# Designing a minibinder against AP-4-A phosphorylase

The target is bacterial AP-4-A phosphorylase: MTSIKTDKECPFCSIAEDREVICESAGALAIPDHYPISPGHTLIIPRKHIPDYFEFTGAEQQELWQLVNRCKAILTERYHPDGFNVGINVGPAAGQTILHAHIHLIPRYMGDVENPRGGIRHTIPGKGYY

The starting binder is: SEMERLLAEARELYGRVSRYVEEESGESKARFAKLRAKVESFHEHFSEMVEGVETEEQYQFLVDMARRRLKALLEMEEQNRALAAAQ

Here is the predicted structure of the unmutated complex.
């Protein structure tokens, strides 16, 4: 069976009209993660339905990061975090489950884990500490 | 409950930090104002999250996180007070 998803089947192609949009640009939007791991966990999502972030042009990638910067400022004023993790899951080996590119912007708070050393290195369990 | 106790401690910390903001000036005042905002955000967030808890396991996870975050805020208070005293 050919697995080309339609706009109706992709949760990021058709963002519900009453869903909160934190900020947006011509080609992208930022919305709260439906399954947040921290207060203010946000997804920055290009409007184009392309699974692989690396297939976007340099200009399109730059627009995404400019929106990340704007969103970070908003989240700082709203949540007062102590830091952020920023990341992209590209491909099934990296845990990508929705085949529409999105950037995770994750506010962090002192004490939200016992030992934050290693940061994003913990994406492979047991490999974060050095 | 343990969460109610932690939230009460956060309210007491908020009160103390608010007094520091009134008493301090310059960089010290700014540091305490930032801490006040973090304490307020902590209290608001955990008040909301505890209402959504469905299981004892979820509750205990939330309490453990709240304990660690409150401890970090108390350490920030201690640091800010030490810096203010050095001025």
């Amino acid at each position: 069976m050919t697995s080309i998803k339609t706009d109706k089947e992709c949760p990021f192609c058709s963002i519900a009209e009453d869903r909160e949009v934190i900020c947006e640009s011509a080609g992208a939007l930022a919305i709260p993660d439906h399954y947040p791991i921290s207060p203010g966990h946000t997804l920055i999502i290009p409007r184009k339905h392309i699974p692989d972030y690396f297939e976007f042009t340099g200009a399109e990638q730059q627009e995404l990061w400019q929106l990340v910067n704007r969103c970070k400022a908003i989240l700082t004023e709203r949540y007062h975090p102590d830091g952020f993790n920023v990341g992209i899951n590209v491909g099934p080996a990296a845990g990508q489950t929705i085949l529409h590119a999105h950037i995770h912007l994750i506010p962090r708070y002192m004490g939200d884990v016992e030992n934050p050393r290693g940061g994003i290195r913990h994406t492979i369990p047991g490999k974060g500490y050095y | 409950s343990e969460m109610e106790r932690l939230l009460a401690e956060a309210r007491e910390l908020y009160g103390r930090v608010s007094r520091y903001v009134e008493e301090e000036s310059g960089e010290s005042k700014a540091r305490f104002a930032k801490l006040r905002a973090k304490v307020e955000s902590f209290h608001e967030h955990f008040s909301e999250m505890v209402e959504g808890v469905e299981t004892e396991e979820q509750y205990q996870f939330l309490v453990d996180m709240a304990r660690r975050r409150l401890k970090a805020l108390l350490e920030m208070e201690e640091q800010n007070r030490a810096l203010a005293a050095a001025q």

All structures and outcomes here are computed, not measured.

## Trial 1: G15E/E44K

Problem: The starting binder has no reliable pose, so its contacts are unknown. What does G15E/E44K, in helices 1 and 2, do?

Solution: The pair ranks lower and is dropped. The pose stays uncertain, so contacts cannot explain why.

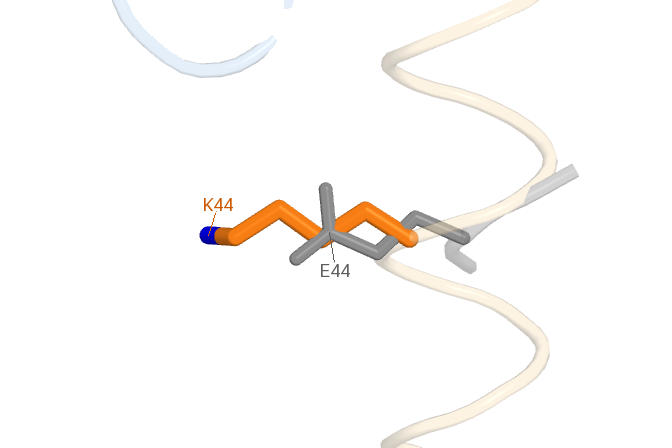
E44K, with the old side chain gray and the new orange; target residues, blue in other close-ups, are too distant to draw. In every panel, a dashed line is a polar contact in that particular model; some don't hold up in repeat predictions, and the text doesn't count them.

## Trial 2: A37T/H45F/M65F/R69L

Problem: A37T/H45F/M65F/R69L makes helices 2 and 3 more hydrophobic overall. How does it fare?

Solution: It underperforms in silico. The extra nonpolar surface brings no definite binding mode.

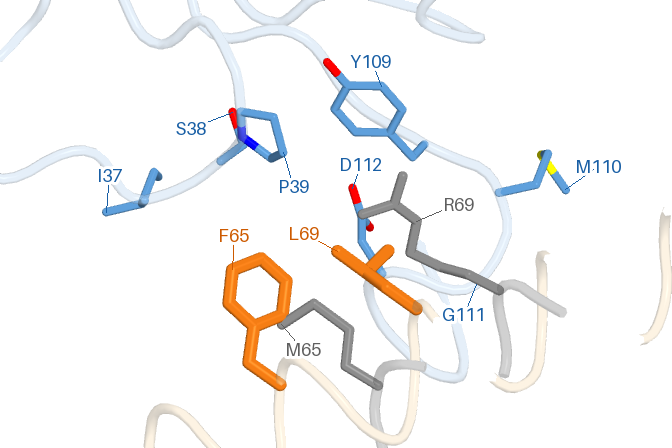
R69L and M65F with target I37 to P39 and Y109 to D112.

## Trial 3: A37Y

Problem: What if A37Y alone replaces a methyl group on helix 2 with a large aromatic side chain?

Solution: The substitution is expected to hurt. With neither version reliably placed, the cause is unclear.

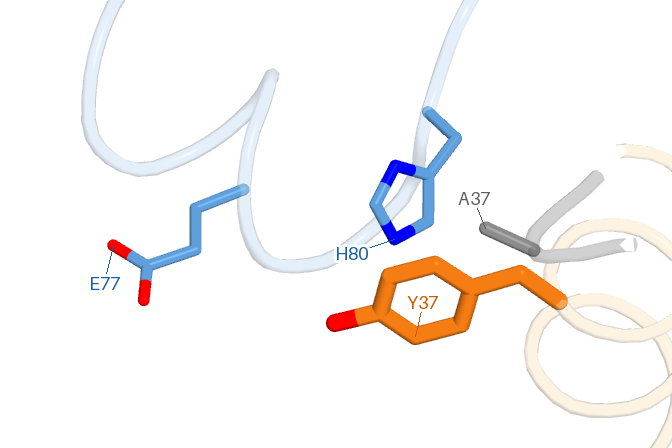
A37Y with target E77 and H80.

## Trial 4: A37N/M65K/R68Q/R69F

Problem: A37N/M65K/R68Q/R69F adds an amide to helix 2 and redistributes charge on helix 3. What follows?

Solution: The variant is predicted to bind worse, again without a trustworthy pose to interpret.

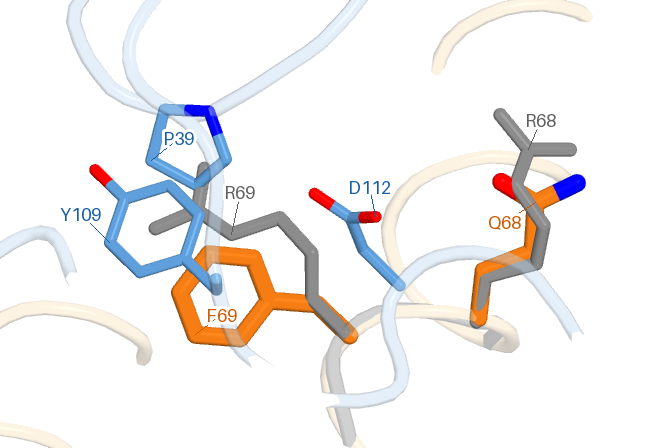
R69F and R68Q with target P39, Y109 and D112, the old binder overlaid on the new pose.

## Trial 5: S41R/R68Y/R69K/A72Q

Problem: S41R/R68Y/R69K/A72Q lengthens two small side chains and replaces two arginines across helices 2 and 3. Where does it rank?

Solution: It ranks lower, and its placement is unresolved. The starting binder remains the incumbent.

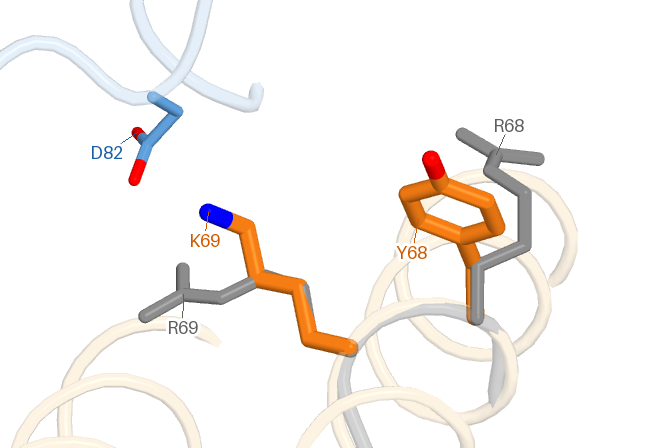
R68Y and R69K with target D82, the old binder overlaid on the new pose.

## Trial 6: E77F

Problem: E77F trades an acid for an aromatic ring on the binder's helix 3. What is the effect?

Solution: E77F is predicted to stabilize the complex and is carried forward. The binder now has a defined pose, yet its F77 makes no consistent target contact. The benefit may be indirect, perhaps through packing between the helices.

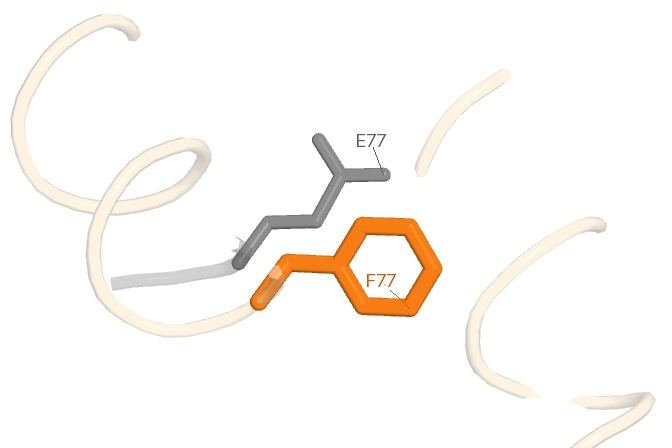
E77F, with no target residue close enough to draw.

## Trial 7: A82R

Problem: Binder A82, late in helix 3, has no regular partner on the target. Does A82R matter?

Solution: The ranking is essentially unchanged, so alanine stays. Arginine finds no partner either, and binder M49 loses contact with target P39 at no evident cost.

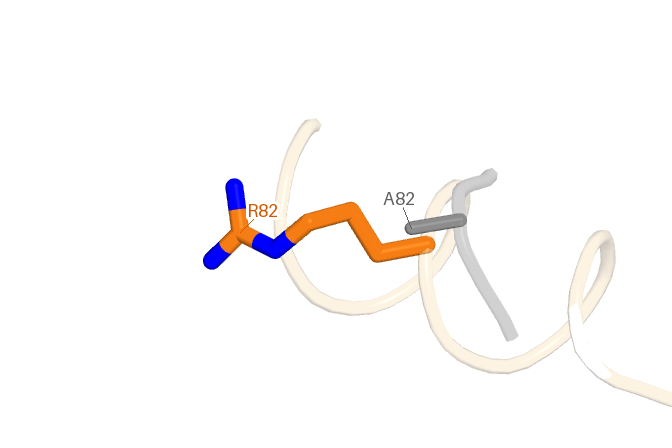
A82R, with no target residue in drawing range.

## Trial 8: R69E

Problem: Binder R69, on helix 3, forms a salt bridge with target D82, rests against target Y109 and hydrogen-bonds to the target's M110 backbone. What does R69E do?

Solution: It is predicted to destabilize the complex greatly, and the pose becomes uncertain. Glutamate probably forfeits those contacts while bringing negative charge near the target's acidic D82 and D112.

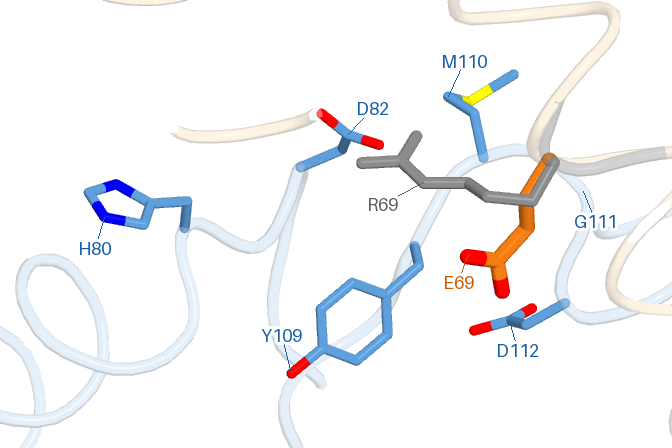
R69E overlaid on the earlier pose, with target D82, Y109, M110 and D112.

## Trial 9: M49I/R69K/A72S/M76Q

Problem: Binder M49, on helix 2, touches target P39. On helix 3, R69 holds the contacts just described, A72 meets target M110 and M76 grazes target D82. How does M49I/R69K/A72S/M76Q compare?

Solution: It ranks far lower and has no dependable pose. Keeping a positive charge at position 69 is not enough here. Polar replacements for A72 and M76 may weaken nonpolar packing, but no substitution can be blamed individually.

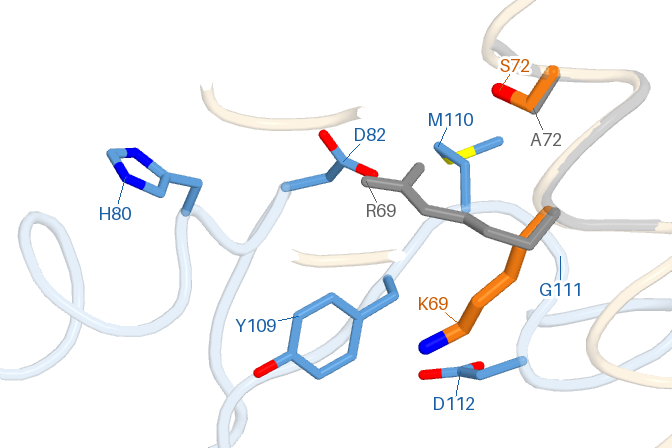
R69K and A72S overlaid on the earlier pose, with target D82, Y109 and M110.

## Trial 10: R5E

Problem: Binder R5, on helix 1, makes no lasting target contact. What comes of reversing its charge with R5E?

Solution: R5E is expected to help and joins the incumbent. E5 does not engage the target either, but binder H45 gains a hydrogen bond to the target's R78 backbone. Any link between these sites is presumably indirect.

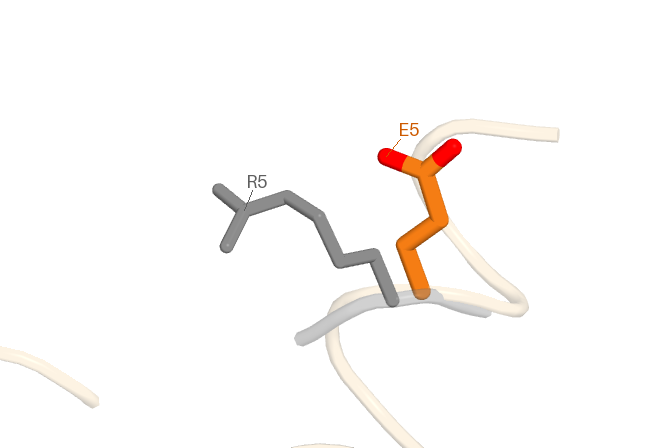
R5E, with no target residue near enough to show.

## Trial 11: A72G

Problem: Binder A72 sits against target M110. What happens when A72G removes its methyl group?

Solution: The variant is predicted to bind far worse and cannot be placed reliably. Glycine likely both removes a snug contact and loosens helix 3, so alanine is retained.

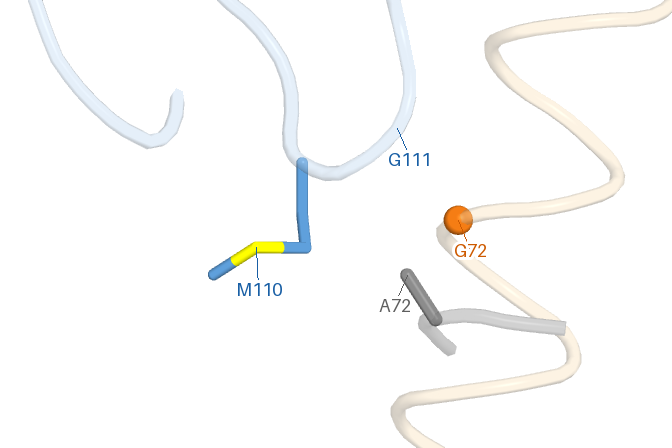
A72G with target M110 and G111.

## Trial 12: Q58R/F61W/R69M/L83E

Problem: On helix 3, Q58, F61 and L83 lack stable target contacts, while R69 engages target D82, Y109 and M110. What is the net effect of Q58R/F61W/R69M/L83E?

Solution: The set outperforms in silico and becomes the incumbent. Binder R58 brushes target P36, W61 lies against target I37, and M69 fits along target Y109, G111 and D112. Binder E83 stays unengaged.

The salt bridge and hydrogen bond at position 69 disappear. Binder K38 and H45 also lose hydrogen bonds to the target backbone at P81 and R78, and binder S41 leaves target H80. New nonpolar packing plausibly outweighs these losses, though the credit belongs to the whole set.

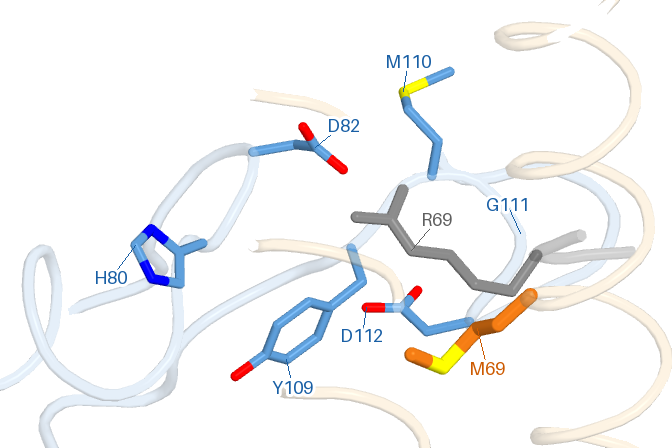
R69M with target D82 and Y109 to D112.

## Trial 13: F46M/V53T

Problem: Binder F46, on helix 2, contacts target P39, while V53, in the following loop, has no steady partner. How does F46M/V53T fare?

Solution: The pair ranks far higher and is carried forward. M46 keeps the contact with target P39, and T53 makes none. Binder H45 now leans on target P39 and regains its bond to the target's R78 backbone, while binder M49 reaches target P36. Flexible methionine may let helix 2 settle closer than a rigid ring allows, but the loop substitution could also contribute.

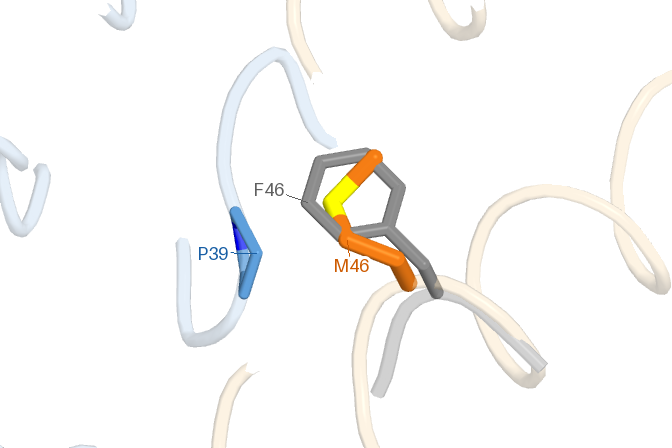
F46M with target P39.

## Trial 14: K38L/S41F/W61M/M69L

Problem: On helix 2, K38 hydrogen-bonds to the target's H80 backbone and pairs with its D82, while S41 touches target Y79 and bonds to its backbone. On helix 3, W61 meets target I37, and M69 meets target Y109 and D112. What does K38L/S41F/W61M/M69L do?

Solution: It underperforms severely in silico, leaving no clear pose. Leucine and phenylalanine side chains cannot supply those polar bonds, a likely cause, although altered packing on helix 3 may matter too.

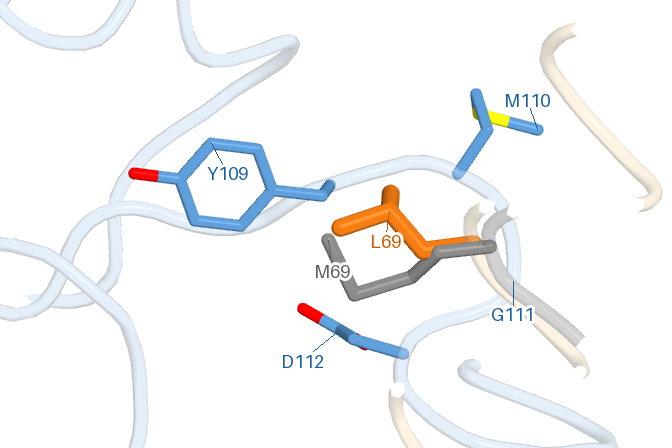
M69L overlaid on the earlier pose, with target Y109 to D112.

## Trial 15: M69Y

Problem: Binder M69 lies across target Y109 and D112. How does an aromatic ring, through M69Y, compare?

Solution: M69Y is expected to hurt greatly. Tyrosine still touches target Y109 but not D112, and binder H45 loses target P39. The bulky ring may fit this loop poorly and shift the binder.

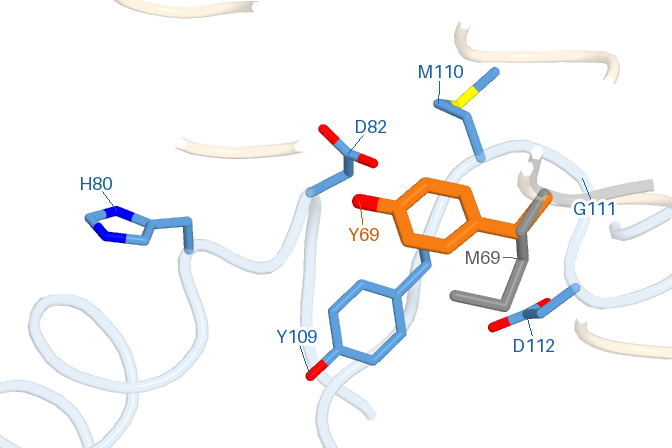
M69Y with target D82 and Y109 to D112.

## Trial 16: M49V

Problem: Binder M49 covers target P36, S38 and P39. What does the shorter, branched side chain of M49V do?

Solution: The variant is predicted to bind worse, so methionine stays. Valine touches the same residues, but binder H45 and W61 lose target P39 and I37, respectively. Its shape or weaker helix preference may disturb the surrounding fit.

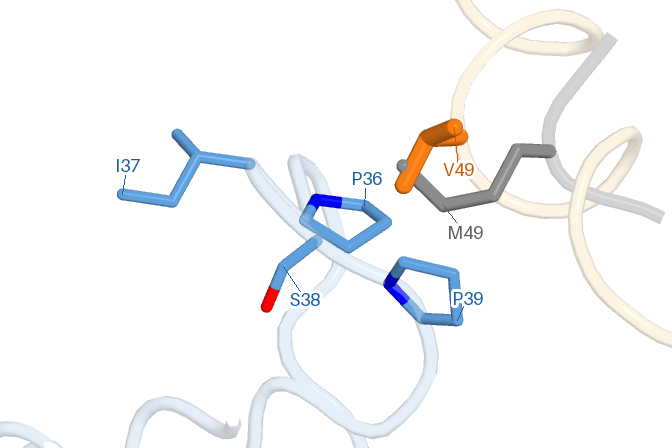
M49V with target P36, I37, S38 and P39.

## The resulting design

The best design carries R5E/F46M/V53T/Q58R/F61W/R69M/E77F/L83E. It ranks far higher than the start, and its interface is predicted with confidence.

Its sequence is: SEMEELLAEARELYGRVSRYVEEESGESKARFAKLRAKVESFHEHMSEMVEGTETEERYQWLVDMARRMLKALLEMFEQNRAEAAAQ

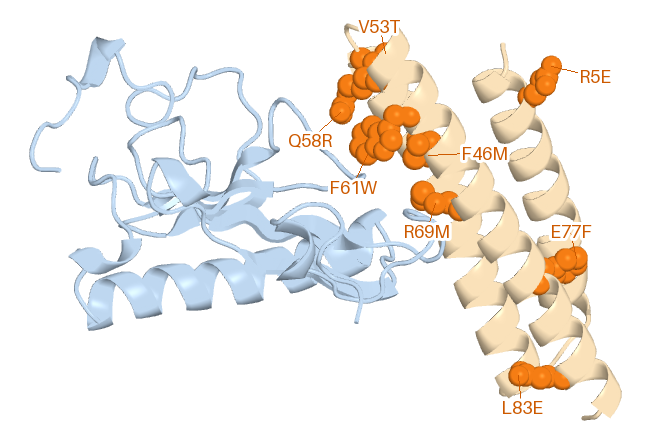
The final complex, with the target pale blue, the binder pale orange and substituted side chains as orange spheres.

## What this target wants

The predictions favor nonpolar side chains against the target's P36 to P39 loop: methionines at binder positions 46 and 49, and tryptophan at 61 against target I37. Binder R58 adds a hydrogen bond to the target's P36 backbone.

Along target R78 to D82, they favor the binder's polar K38, S41 and H45. These hydrogen-bond to the target backbone, and K38 also forms a salt bridge with target D82. Nearby, the binder's small A37 rests on target H80.

Against target Y109 to E114, they favor flexible methionine at binder position 69 and alanine at 72. Binder M65 and M76 extend the packing, while binder R68 bonds to the target's G111 and D112 backbone. Outside the interface, binder E5 and F77 are also preferred.

The predictions argue against glutamate or tyrosine at binder position 69, glycine at 72 and valine at 49. Nonpolar replacements at 38 and 41 also look risky, though they are tested only alongside other substitutions.